Q: The target is a phenylacetic acid degradation protein from Gammaproteobacteria, and the binder is an antibody Fv. These are the sequences.

Target: MSEAEHRIWKILRGEEPLAQCSELLGMSVVEITPGGGRMIFKYQPTEAMTNPKGFVQGGFVTAMLDDVMAPALISTCEPETSIPTLEIKTSFIKGVQPGPVLAEAWIVQKARTVAFMAAELKSLEGELLASASATFRIITP

Starting design: VH: QVQLQESGPGLVAPSQSLSITCTVSGFSLSKYNINWVRQPPGKGLEWLGMIYDTGDTAYNSALKSRLSISKDNSKSQVFLKMNSLHTDDTARYYCARRRYGIFDYWGQGTTLTVSS VL: DIVLTQSPASLSASVGETVTITCRASGNINDLLAWYQQKQGKSPQLLVYYADELADGVPSRFSGSGSGTQYSLKINSLQPDDFGSYYCQHSSVGPSTFGGGTKLEIK

Predicted structure:
């Protein structure tokens, strides 16, 4: 008997541990649209993630955006689906300081074997810090 | 300016149904979630349920069988319906805007008295 | 489901004193905790969110702290306008829950 939902839902409800990469980024689940497809997470980038000027390195900013887009997509997928990232492009709008930030991700278009995703990173006050678009492969067993 | 305002019948008999309207202005219901919270006299706040910007709903599990939340985006109105009223449902009823897990704007509330 | 236990249920203090109200969560809520003030006859108003972030317009004599399952709201140098009820709140995926409240009375 197949499961009714993808394993990601147990992780999002706190019934299973976060992925180690999400823990590194300080991820917390803030809001989820019922049925999946859109996620809002809080992240906590640290001083260890900064460049010499004290701003969070762009690679870590991109990692937070990739991290929120994956659950937004896979939450709409059949159990056992995997969704490797094929491409992600990030626009860095303002420097990111260590400390809490909010990330929102949503599906732009989901086809049978690929999906196009978008995400934004904002300060707690709502200021846009970065945005991304990405292409994911959808692989069902 | 963000505003929420509740309106309801004030007094209702037991076993009847309640309908309360939340009228919003200064923001779009197609972009924000609205929550319902009540407060019995002299008691604390109790979350009743919510309607998402998408139209999906979630309810307090203890009250789920009696609650229904709907909205009309074009009229900027959210509706709370509750069936099979008891005197314990006497409370002040609030609608609030939910953003990122918190309630940033609240209406003034409307009082419902359930009495014979 | 997360349960928030607030204490004390009520307290009295004098103008100028410092008070602390606590909120304990039944499980780790990852700093996703807000505090609201409700003055007599009024709607609740947001004071603090994400454990320690002050909402706009809130005086700096209010501060939040805590992590994991233990959280506090501290009010320094109480003013007459601070009396009323205080509630902590957490939102899960969908459902939201409030603490039982703390009634603060000024002598």
């Amino acid at each position: 008997m197949s499961e009714a939902e993808h394993r990601i839902w147990k992780i999002l409800r706190g019934e299973e541990p976060l992925a180690q990469c999400s823990e590194l980024l300080g991820m917390s689940v803030v809001e989820i649209t019922p049925g999946g497809g859109r996620m809002i997470f809080k992240y906590q980038p640290t001083e260890a993630m900064t460049n010499p000027k004290g701003f969070v390195q762009g690679g870590f900013v991109t990692a937070m955006l990739d991290d929120v887009m994956a659950p937004a997509l896979i939450s709409t997928c059949e159990p056992e689906t995997s969704i490797p990232t094929l491409e992600i492009k990030t626009s860095f709008i303002k420097g990111v300081q260590p400390g809490p930030v909010l990330a929102e991700a949503w599906i732009v278009q989901k086809a049978r074997t690929v999906a196009f995703m978008a995400a934004e990173l904002k300060s707690l006050e709502g200021e846009l810090l970065a945005s991304a678009s990405a292409t994911f492969r959808i692989i069902t067993p | 300016q963000v505003q929420l305002q509740e309106s309801g019948p004030g007094l209702v008999a037991p076993s009847q149904s309640l309908s309360i309207t939340c009228t919003v202005s200064g923001f779009s219901l197609s972009k924000y979630n609205i929550n319902w919270v009540r407060q019995p006299p002299g008691k604390g706040l109790e979350w009743l349920g919510m309607i998402y910007d998408t139209g999906d709903t979630a309810y307090n599990s203890a009250l789920k069988s009696r609650l229904s939340i709907s909205k009309d985006n074009s009229k900027s109105q959210v509706f709370l319906k509750m069936n099979s009223l008891h005197t314990d449902d006497t409370a002040r009823y609030y609608c609030a805007r939910r953003r990122y897990g918190i309630f940033d704007y609240w209406g003034q509330g409307t009082t419902l008295t359930v009495s014979s | 489901d997360i349960v928030l236990t607030q204490s004390p249920a009520s307290l009295s203090a004098s103008v100028g004193e410092t008070v602390t109200i606590t909120c304990r969560a039944s499980g780790n809520i990852n700093d996703l905790l807000a505090w609201y003030q409700q003055k007599q006859g009024k709607s609740p108003q947001l004071l603090v969110y994400y454990a320690d972030e002050l909402a706009d317009g809130v005086p700096s004599r209010f501060s939040g702290s805590g992590s994991g399952t233990q959280y506090s709201l501290k009010i320094n140098s109480l003013q007459p306008d601070d009396f009323g009820s205080y509630y902590c709140q957490h939102s899960s995926v969908g459902p939201s829950t409030f603490g039982g409240g703390t009634k603060l009375e000024i002598k």

Where do they meet?

A: The site centers on target strand residues S28 to I32, R38, I40, K42 and L102, bordered by helices and by loop residues such as P34 and L124. The heavy chain addresses E31, P34 and R38, while the light chain covers I32, K42 and L124. Numbering runs sequentially along each chain. Every structure and outcome here comes from computational prediction, with nothing measured in a lab.

Q: What does light-chain E53I, in CDR-L2, do?

A: Predicted binding is about the same. The glutamate lies against target L124, close to the like-charged E125, and isoleucine touches both without that repulsion. Hydrogen bonds appear elsewhere while some packing is lost, so the changes may cancel. The starting design remains the running best.

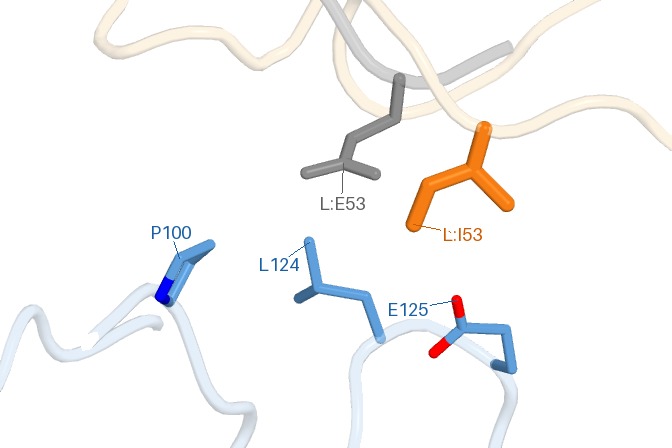
Light-chain E53I near target P100, L124 and E125, with the old side chain gray, the new one orange and target residues blue. Each close-up shows one of several predicted models, with close polar atoms joined by dashes; some don't hold up in repeat predictions, and the text doesn't count them.

Q: And light-chain L32I, in CDR-L1?

A: This mutant is predicted to bind better and becomes the running best. Leucine rests against target K42, whereas isoleucine meets S28. Light-chain N30 also gains a backbone hydrogen bond to S28, and light-chain V93 reaches target R13. Branching closer to the backbone may seat the loop better against the strand.

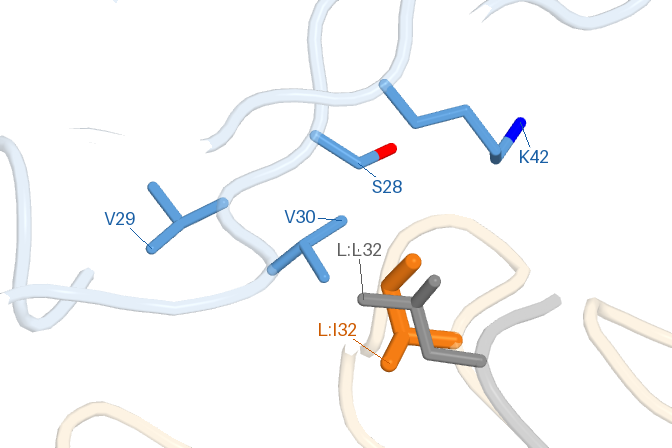
Light-chain L32I with target S28, V29, V30 and K42.

Q: What about light-chain Y49K, in the framework?

A: The swap is computed to be strongly unfavorable. In the running best, tyrosine only grazes target L124. Lysine hydrogen-bonds to that residue's backbone, but the light chain loses its hydrogen bond to target S28 and the contact between its Y50 and target K42. The new bond apparently cannot compensate.

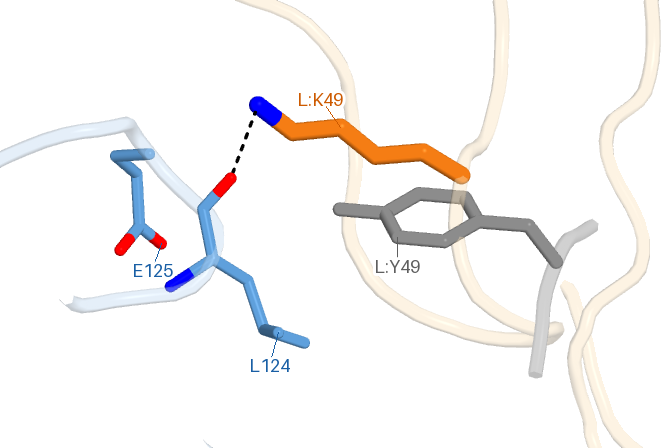
Light-chain Y49K beside target L124 and E125.

Q: How does light-chain Y50R, in CDR-L2, fare?

A: It is predicted to bind far worse. The tyrosine lies across target K42, L102 and L124, a largely nonpolar patch suited to a ring. The mutant cannot be placed reliably, so its contacts are unknown, though a positive charge beside K42 is plausibly unwelcome.

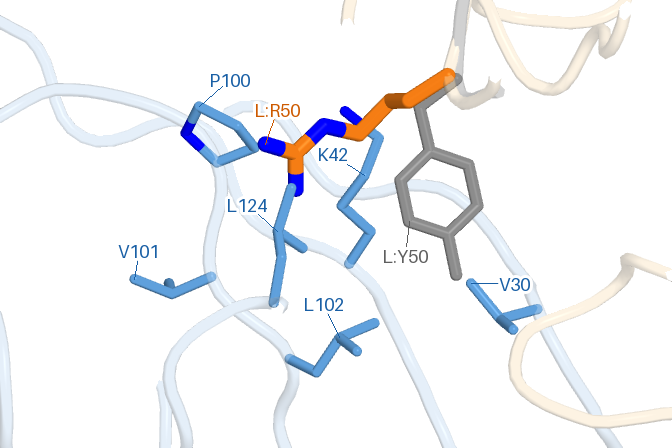
Light-chain Y50R overlaid on the earlier design's pose, with target V30, K42, P100, V101, L102 and L124.

Q: What happens with heavy-chain Y52W, in CDR-H2?

A: Computed binding hardly moves, and the swap is not kept. Tryptophan preserves tyrosine's contact with target P34 and adds a hydrogen bond to the backbone of target I32. Meanwhile heavy-chain R98 loses its salt bridge to target E31, perhaps offsetting the gain.

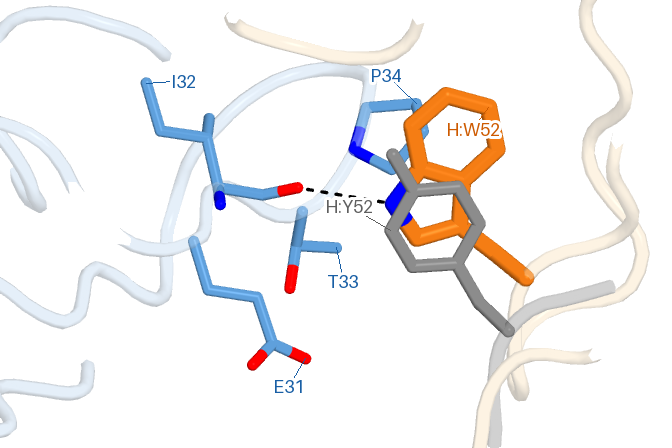
Heavy-chain Y52W with target E31, I32, T33 and P34.

Q: What does light-chain Y49D give?

A: A mutant predicted to bind much worse. Tyrosine's slight touch on target L124 gives way to no lasting contact. The light chain also loses its hydrogen bond to target S28 and its contact with R13, suggesting a disturbance well beyond the swapped position.

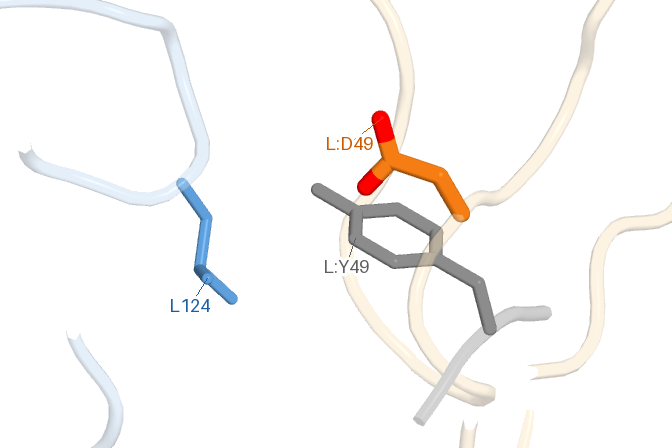
Light-chain Y49D near target L124.

Q: And light-chain Y49N?

A: This too is computed to be very unfavorable. Asparagine makes no consistent target contact, and again the hydrogen bond to target S28 goes, along with light-chain Y50's contact with target K42. Asparagine is neutral, so charge alone cannot explain the losses at this position.

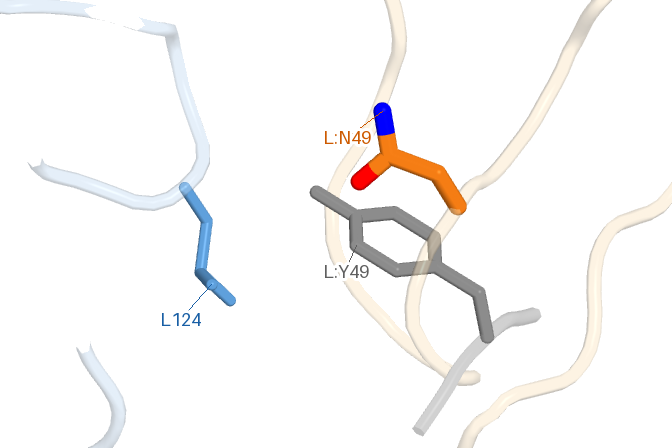
Light-chain Y49N near target L124.

Q: How about light-chain Y49I?

A: The prediction is far worse binding. Isoleucine sits against target L124 more fully than tyrosine does, and the only contact lost is between light-chain V93 and target R13. The contacts do not explain so large a drop.

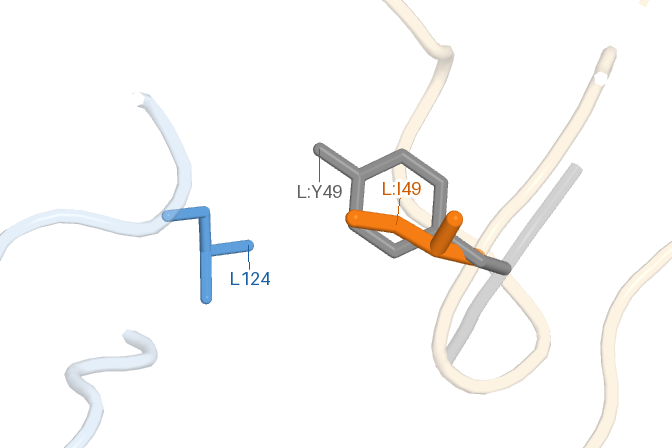
Light-chain Y49I near target L124.

Q: What comes of heavy-chain R98Y, in CDR-H3?

A: The swap is computed to be roughly neutral and is not carried forward. Arginine's salt bridge with target E31 becomes a ring contact, while heavy-chain Y52 gains a hydrogen bond to the target I32 backbone and light-chain S92 meets target V29. The salt bridge seems replaceable.

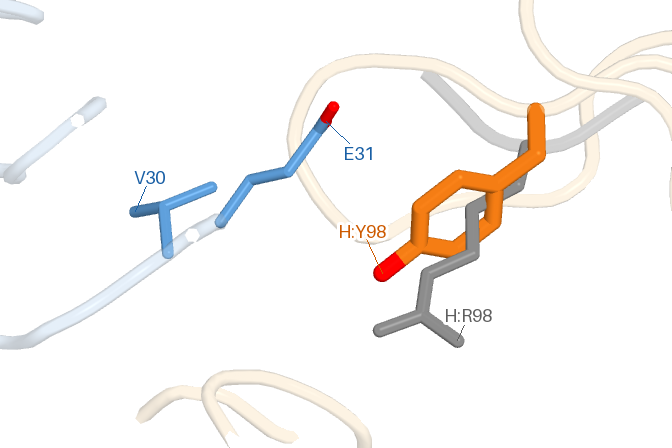
Heavy-chain R98Y with target V30 and E31.

Q: And heavy-chain D53K, in CDR-H2?

A: It is predicted to bind worse. Aspartate forms a salt bridge with target R38, and lysine puts a like charge there instead, presumably trading attraction for repulsion. The bridge from heavy-chain R98 to target E31 also disappears.

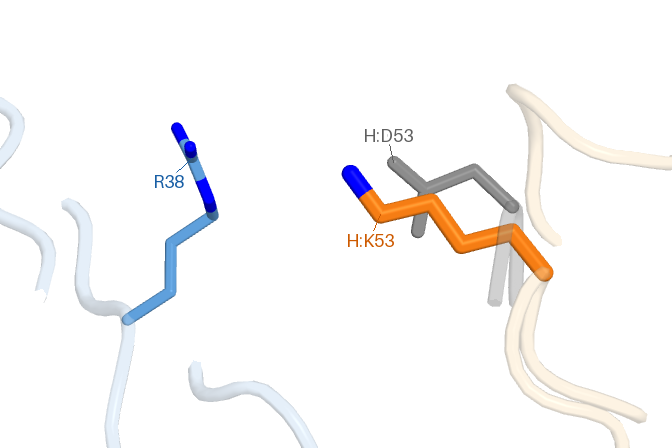
Heavy-chain D53K beside target R38.

Q: What is the effect of heavy-chain G101Y, in CDR-H3?

A: It is computed to be highly unfavorable. Glycine just brushes target V30 and E31, and with tyrosine no dependable binding arrangement emerges. There may be no room for a ring, or the loop may need glycine's backbone freedom.

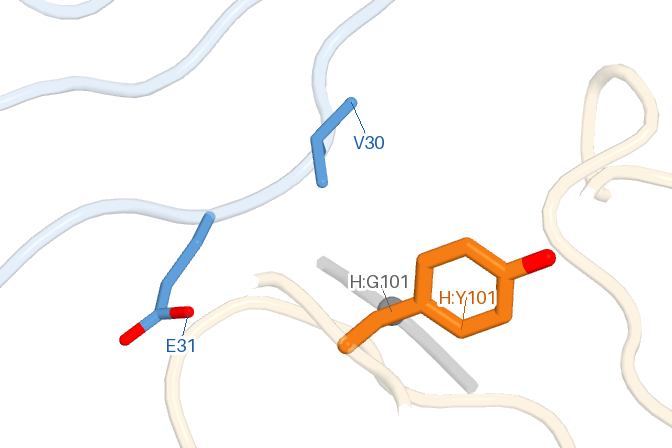
Heavy-chain G101Y with target V30 and E31.

Q: How does light-chain Y50E turn out?

A: This mutant is predicted to bind far worse, and its placement is too uncertain to read contacts from. Glutamate could in principle pair with target K42, yet it fares badly, as arginine does. The likely common cause is losing the ring that covers target K42, L102 and L124.

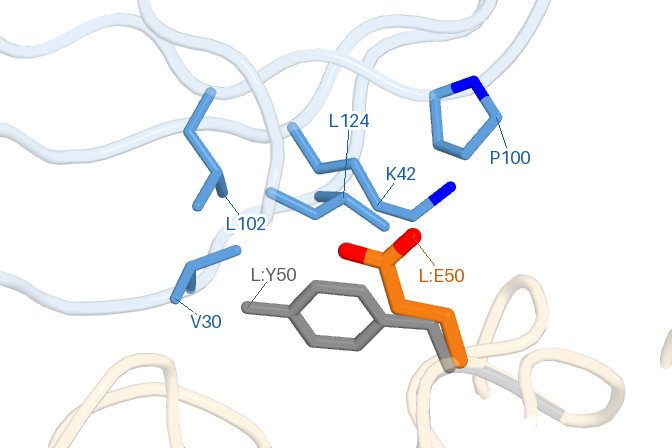
Light-chain Y50E overlaid on the earlier design's pose, with target V30, K42, P100, L102 and L124.

Q: What about heavy-chain D53Q?

A: The swap is computed to be unfavorable. The salt bridge to target R38 vanishes, and glutamine finds no stable contact in its place. Since a neutral side chain also loses ground, the attraction itself probably matters, beyond simply avoiding repulsion.

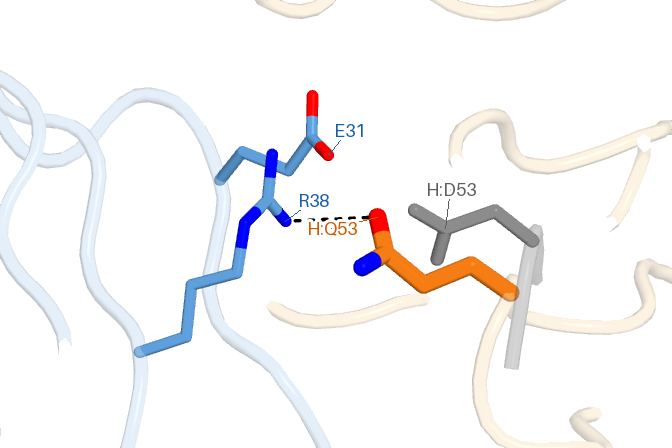
Heavy-chain D53Q with target E31 and R38.

Q: And light-chain Y49M?

A: It is predicted to bind much worse. Like isoleucine, methionine makes fuller contact with target L124, while light-chain V93 loses target R13. With charged, polar and nonpolar replacements all faring badly, the tyrosine may support the neighboring loops, though the contacts do not establish that.

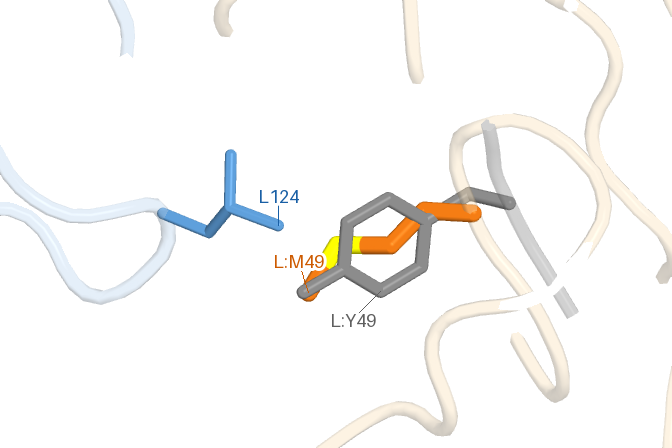
Light-chain Y49M near target L124.

Q: What does light-chain N30R, in CDR-L1, do?

A: It is computed to be favorable and joins L32I in the running best. Asparagine offers a backbone hydrogen bond to target S28. Arginine keeps that bond, lies along target L18 and forms a salt bridge with target E23. Its long stem and charged tip appear to suit this mix of nonpolar and acidic neighbors.

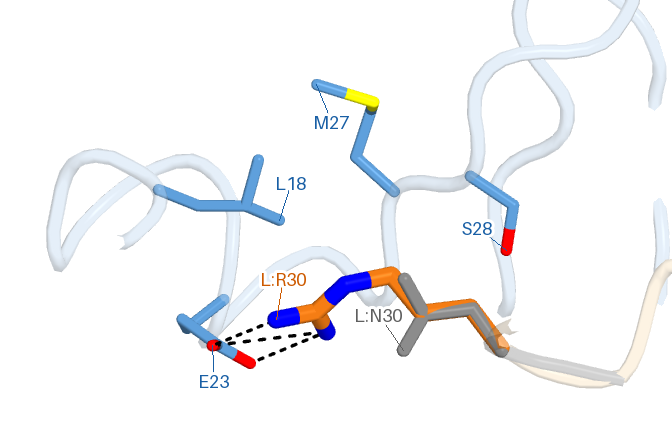
Light-chain N30R with target L18, E23, M27 and S28.

Q: How does heavy-chain Y52W fare on this running best?

A: Predicted binding is again essentially unchanged, so tyrosine stays. Either ring rests on target P34, but this time tryptophan adds no hydrogen bond, and heavy-chain R98 again loses its bridge to target E31. The larger ring seems tolerated without being useful.

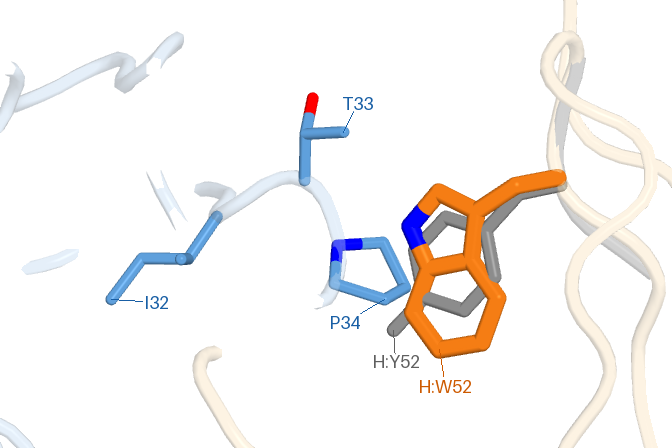
Heavy-chain Y52W with target I32, T33 and P34.

Q: Which design is best overall?

A: The one carrying light-chain N30R/L32I. It is predicted to bind far better than the starting design, and its interface is modelled with confidence.

Final design: VH: QVQLQESGPGLVAPSQSLSITCTVSGFSLSKYNINWVRQPPGKGLEWLGMIYDTGDTAYNSALKSRLSISKDNSKSQVFLKMNSLHTDDTARYYCARRRYGIFDYWGQGTTLTVSS VL: DIVLTQSPASLSASVGETVTITCRASGNIRDILAWYQQKQGKSPQLLVYYADELADGVPSRFSGSGSGTQYSLKINSLQPDDFGSYYCQHSSVGPSTFGGGTKLEIK

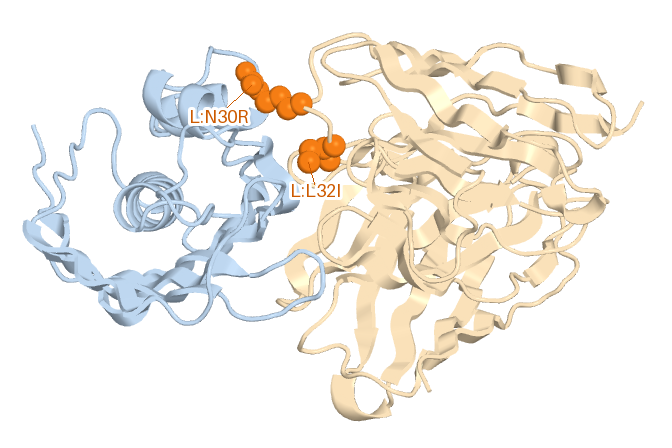
The whole final complex, with the target pale blue, the binder pale orange and the side chains that differ from the start as orange spheres.

Q: What does this target want from a binder?

A: On the light chain, the predictions favor arginine at position 30, reaching target L18 and E23, and isoleucine at 32, against target S28 and K42. They favor tyrosine at 50 over the K42, L102 and L124 patch, and tyrosine at 49 despite its slight contact. Position 53 accepts glutamate or isoleucine.

On the heavy chain, they favor aspartate at 53 opposite target R38 and glycine at 101. Either tyrosine or tryptophan serves at 52 against target P34, and arginine or tyrosine at 98 beside target E31. Heavy-chain N33 and Y100 hydrogen-bond to target E31, with Y100 also covering I40 and L102, but neither is varied, so their preferences are unknown.

The predictions argue against replacing light-chain Y49, putting either charge at light-chain 50, removing the acid at heavy-chain 53, or placing a bulky ring at heavy-chain 101.